Editing a nanobody against ribonuclease P protein

The target is the ribonuclease P protein component from Rheinheimera: MFQNPFRVSSPLFTILVKANQLPHPRLGLTIAKKRVKLAVHRNRIKRCVRDNFRLHQHELPGVDLVLMVKGDISNTANDELHRQLEKLWRKIARQYTAQQSA

The starting nanobody, numbered sequentially along its chain, was: EVQLVESGGGLVQPGGSLRLSCAASGFTISNNVMAWFRQAPGKEREGVSGIFPFVGYPYYADSVKGRFTISSDNAKNTVYLQMNSLRPEDTAVYYCARDPEYSGEDLDEGDFDYWGKGTLVTVSS

All structures and binding outcomes here were computed, and none was measured at the bench.

Mutant 1. Y57M replaced a CDR2 tyrosine that lay against target P5, F6, R7 and L16 and hydrogen-bonded to R7. The predicted verdict on binding was strongly unfavorable. Methionine kept the other contacts but lost R7, while binder V55 lost target L65. A flexible chain was probably a poor substitute for the broad ring.

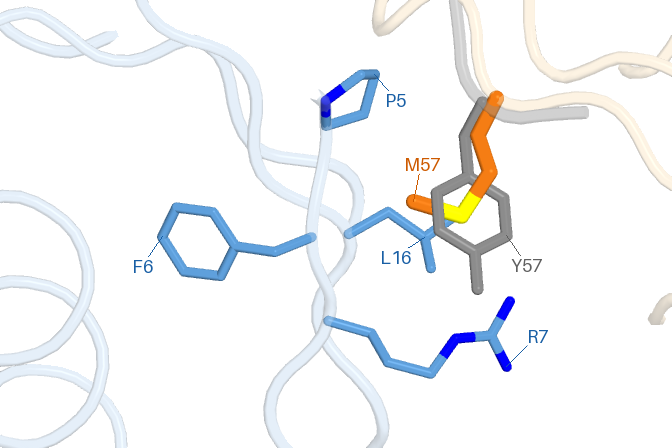
Y57M beside target P5, F6, R7 and L16, with the old side chain gray, the new one orange and target residues blue. The close-ups each come from a single predicted structure, whose polar contacts are dashed; a bond that most other predictions lack is treated as absent in the text.

Mutant 2. G56Y changed a CDR2 glycine that grazed target P5. Of the two, the working design was predicted to be the far better binder. The mutant had no reliable docked position, perhaps because a ring was too bulky here.

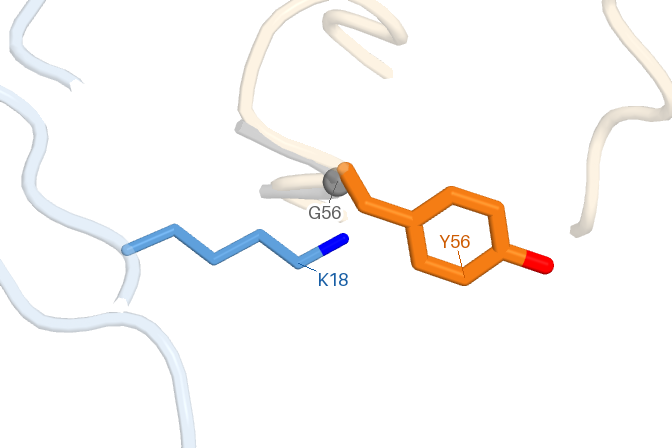
G56Y near target K18.

Mutant 3. F52H/E101D changed both CDR2 and CDR3. F52 had rested on target L16, V66 and M68, while E101 touched target A32 and hydrogen-bonded to the K33 backbone. In this binder, the pair sharply reduced predicted binding. No dependable complex emerged, and the two edits' effects could not be separated.

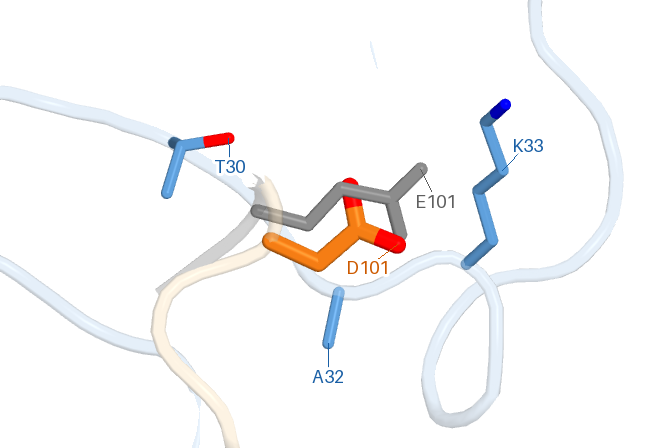
E101D with target T30, A32 and K33.

Mutant 4. Consider E101Y, which put a ring in place of that glutamate beside target A32 and K33. Relative to the working design, predicted affinity was greatly lowered. The binding mode was uncertain, but a large neutral residue plausibly suited this lysine-rich target loop less than an acid did.

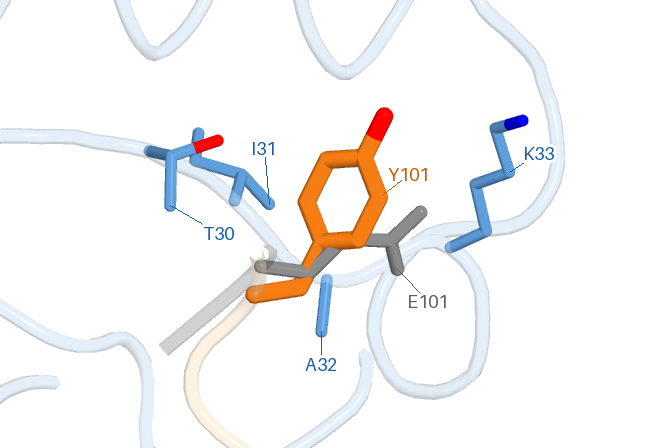
E101Y, overlaid on the earlier design's pose, with target T30, I31, A32 and K33.

Mutant 5. Y102P replaced a CDR3 tyrosine that contacted target T30, V66 and M68. The edit was predicted to improve binding, and it entered the working design. Proline retained only T30, while binder S103 settled against target R35. Proline restricts the backbone, so a better-held loop may have outweighed the lost contacts.

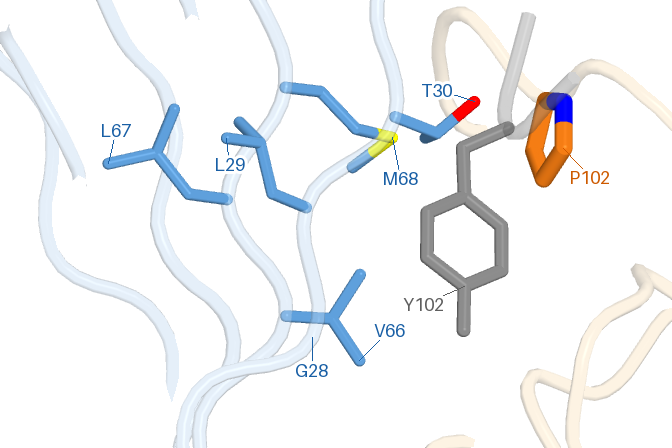
Y102P with target T30, V66 and M68 among its surroundings.

Mutant 6. D99N neutralized a CDR3 aspartate with no consistent target contact. The computed verdict was favorable, and the edit was kept. Asparagine also stayed clear of the target, although binder F52 gained contact with target V66 and binder Y57 lost target F6. These shifts did not clearly explain the gain.

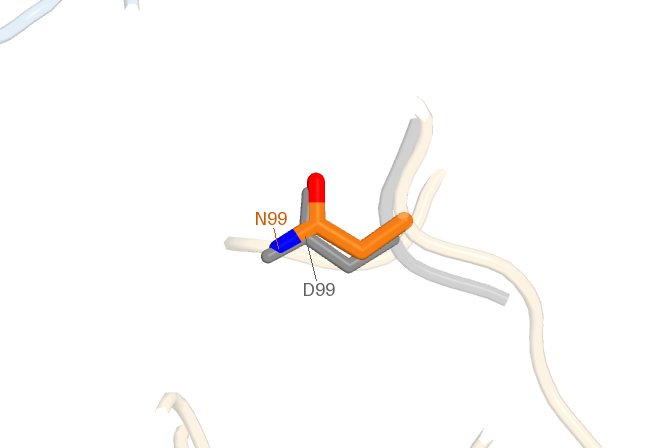
D99N, with no target residue close enough to draw.

Mutant 7. D111E lengthened a CDR3 acid that formed a salt bridge with target K34. The working design was the better predicted binder of the two. Glutamate kept the bridge and also leaned against K34, so the contacts offered no explanation, though its extra flexibility may have carried a cost.

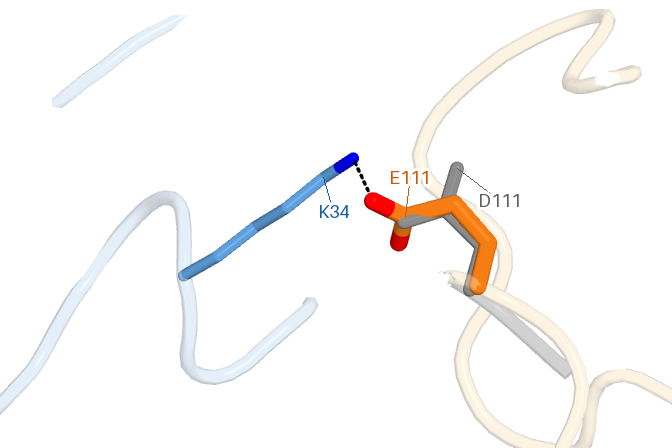
D111E beside target K34.

Mutant 8. F54W/P100I enlarged a CDR2 ring lying on target R26, D64, L65 and V66, and replaced a CDR3 proline that brushed target T30. Together they greatly reduced modelled binding. The mutant could not be placed with confidence. Crowding at 54 or a looser CDR3 might each have been responsible.

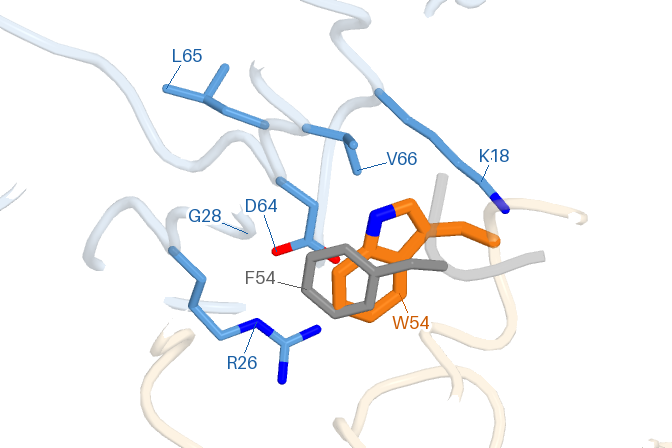
F54W with target R26, D64, L65 and V66 among its neighbors.

Mutant 9. Take F54L/V55I, at adjacent CDR2 positions that both touched target D64, L65 and V66, with F54 also reaching target R26 and V55 target K18. Expected affinity fell far below that of the working design. Leucine only skimmed V66, and isoleucine met target L16, K18 and V66. Binder P102 gained target M68, but binder S103 lost its backbone hydrogen bond to target R35. Slipping off the D64–L65 stretch may have hurt.

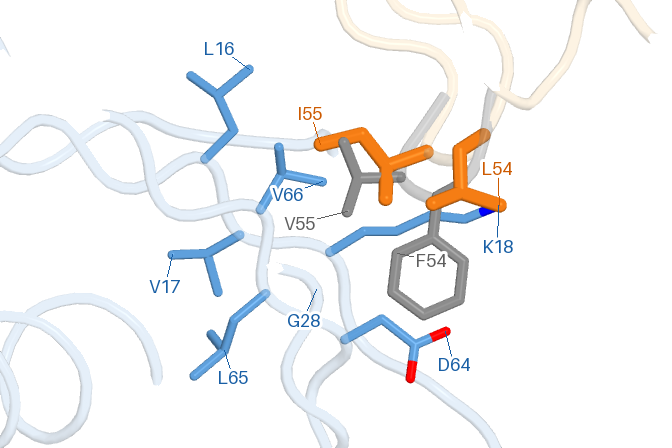
F54L/V55I with target L16, K18, D64, L65 and V66.

Mutant 10. Y57I/G104R replaced the tyrosine, by then resting on target P5 and L16, and a CDR3 glycine that just reached target M68. The pair was predicted to impair binding severely. The nanobody docked differently, with I57 making no stable contact and R104 lying on target L16 and M68. Either the missing ring or the added bulk could have displaced it.

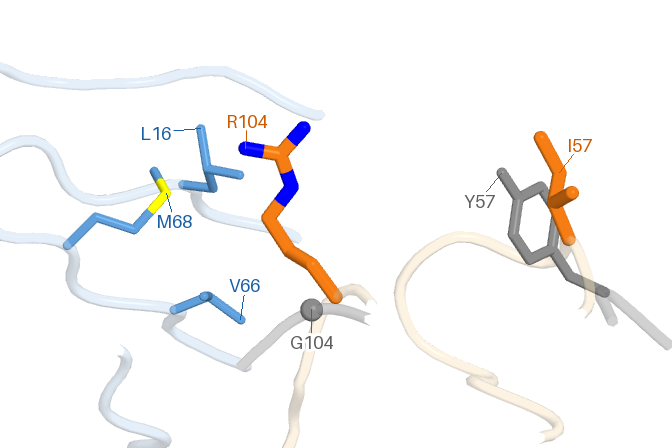
Y57I/G104R with target L16, V66 and M68, the old binder overlaid on the new pose.

Mutant 11. V55I alone added a methylene to the valine nestled among target K18, D64, L65 and V66. The predicted verdict was heavily unfavorable. Isoleucine gained target L16 but lost L65, binder F54 lost target R26 and L65, and binder E101 lost a salt bridge to target K33. This site apparently had little spare room, and V55I could have been enough to explain mutant 9.

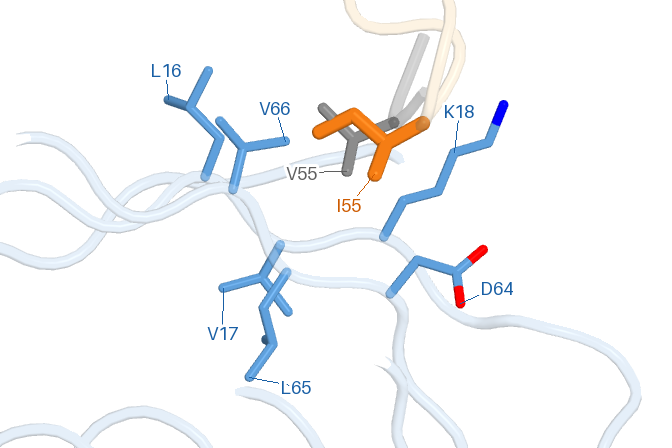
V55I among target L16, K18, D64, L65 and V66.

Mutant 12. G104F put a ring on the glycine at the edge of target M68. Between this mutant and the working design, the prediction favored the working design by a wide margin. No trustworthy pose resulted. As with mutant 10, CDR3 may have needed glycine's small size or backbone freedom.

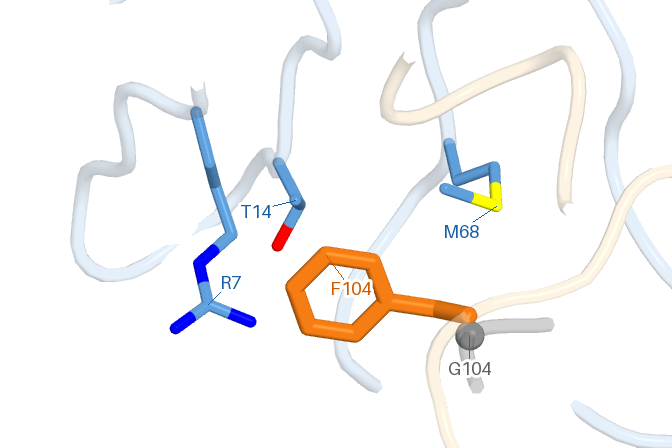
G104F, overlaid on the earlier design's pose, near target R7, T14 and M68.

Mutant 13. E101D alone shortened the glutamate that touched target A32 and K33, making both a backbone hydrogen bond and a salt bridge with K33. This sharply reduced predicted binding. Aspartate kept A32 and the hydrogen bond but lost the bridge, while binder F52 and S103 lost target M68 and R35, respectively. Reach evidently mattered as well as charge, and this edit might have accounted for mutant 3.

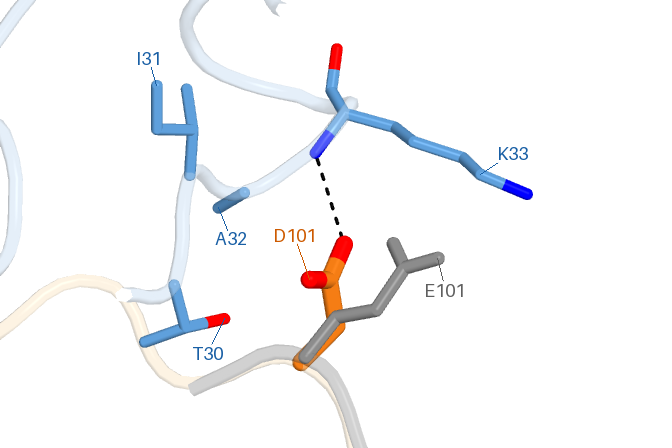
E101D with target T30, I31, A32 and K33.

Mutant 14. Consider G56E/G110K, which replaced the CDR2 glycine near target P5 and a CDR3 glycine with no lasting target contact. Predicted affinity was raised, and both edits joined the working design. E56 formed a salt bridge with target K18, while K110 made no regular contact. The bridge was a plausible cause, and something tyrosine could not have supplied, but neither edit was tested alone.

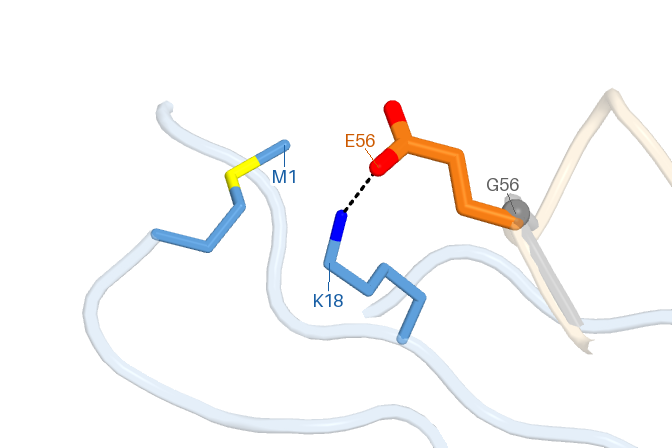
G56E with target M1 and K18.

Mutant 15. D111K reversed the charge of the aspartate paired with target K34. The edit was predicted to impair binding. Lysine lay against K34, bringing like charges together, and binder S103 lost its hydrogen bond to that target residue. Repulsion probably contributed, although mutant 7 suggested that charge was not the only requirement.

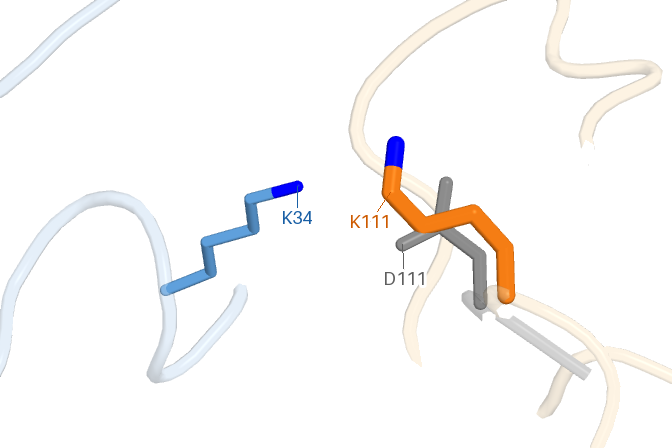
D111K beside target K34.

Mutant 16. F52I removed the ring covering target L16, V66 and M68. The computed verdict was about neutral, so F52 stayed. Isoleucine made only glancing contact with L16 and V66, but binder E56, P102 and D111 gained packing against target K18, M68 and K34, respectively, which may have compensated.

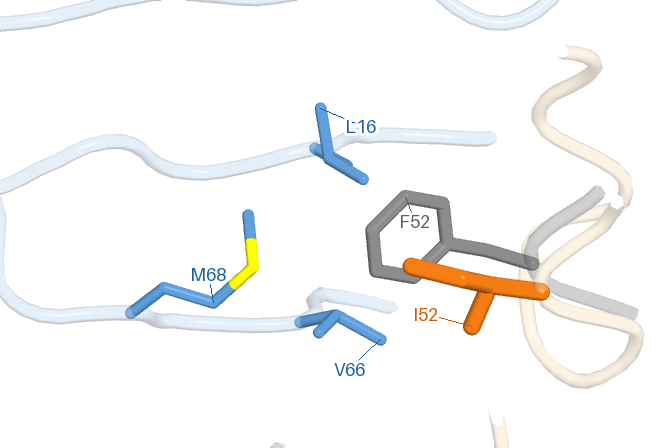
F52I facing target L16, V66 and M68.

Mutant 17. V55I/D111Y changed the valine among target L16, K18, D64, L65 and V66, and the aspartate bridging to target K34. The working design was expected to bind much better. I55 kept only L16 and V66, and Y111 touched K34 without a salt bridge. Binder F52 and F54 lost target V66 and R26, respectively, and binder S103 traded its hydrogen bond to target K34 for one to R35. Since V55I had been so costly alone, tyrosine's share was unclear.

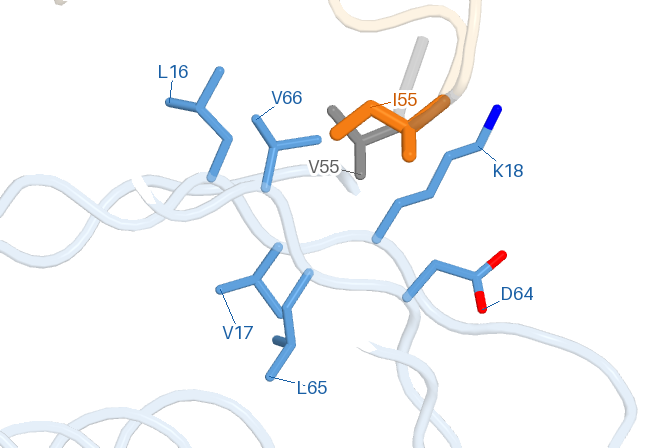
V55I with target L16, K18, D64, L65 and V66.

Mutant 18. F54R put a positive charge in place of the ring on target R26, D64 and V66. In this binder it left predicted binding essentially unaltered, and it was not adopted. Arginine touched only V66, while binder E56 gained packing against target K18. The ring therefore seemed dispensable in this background.

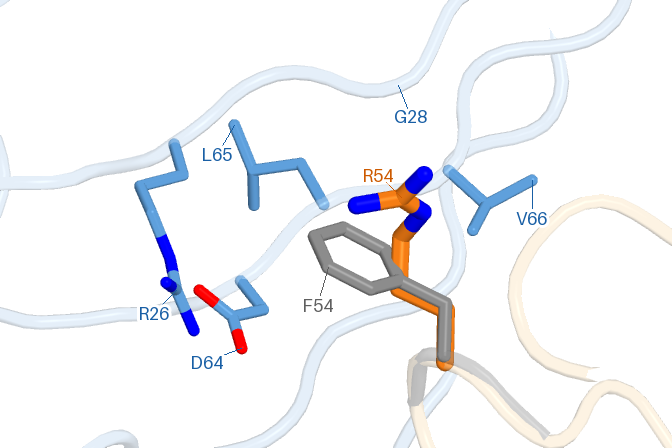
F54R near target R26, D64, L65 and V66.

The best design overall carried G56E/D99N/Y102P/G110K. It had a confidently modelled interface and was predicted to bind far better than the starting nanobody: EVQLVESGGGLVQPGGSLRLSCAASGFTISNNVMAWFRQAPGKEREGVSGIFPFVEYPYYADSVKGRFTISSDNAKNTVYLQMNSLRPEDTAVYYCARNPEPSGEDLDEKDFDYWGKGTLVTVSS

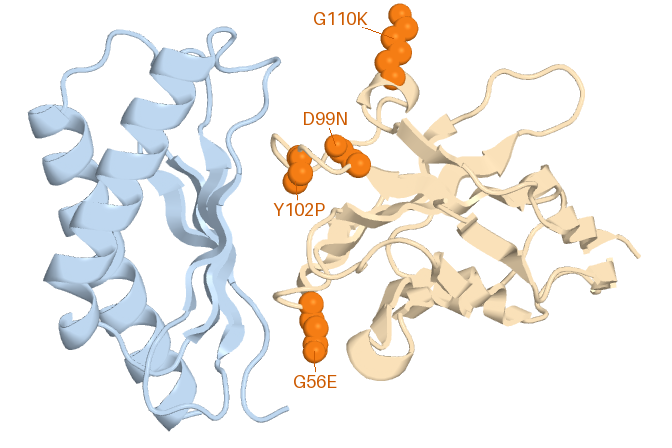
The final complex, with the target pale blue, the binder pale orange and the side chains that differ from the start as orange spheres.

On this target, the predictions favored a close fit against the strands, with acids reaching nearby lysines. In CDR2, that meant valine at 55 among target L16, K18 and D64–V66, and tyrosine at 57 against target P5, R7 and L16. Glutamate at 56 paired with target K18, though it was only tested alongside K110. The phenylalanines at 52 and 54 covered the surface around target V66 but were more forgiving, accepting isoleucine and arginine, respectively.

In CDR3, the predictions favored the longer glutamate at 101 for target K33 and the shorter aspartate at 111 for target K34. Proline at 102 against target T30 and neutral asparagine at 99 both helped, and the unedited S103 hydrogen-bonded to target K34 and R35. They argued against extra bulk at 55 or 104, a tyrosine at 56 or 101, losing the ring at 57, swapping the acids at 101 and 111 for each other's type, and placing a positive charge at 111.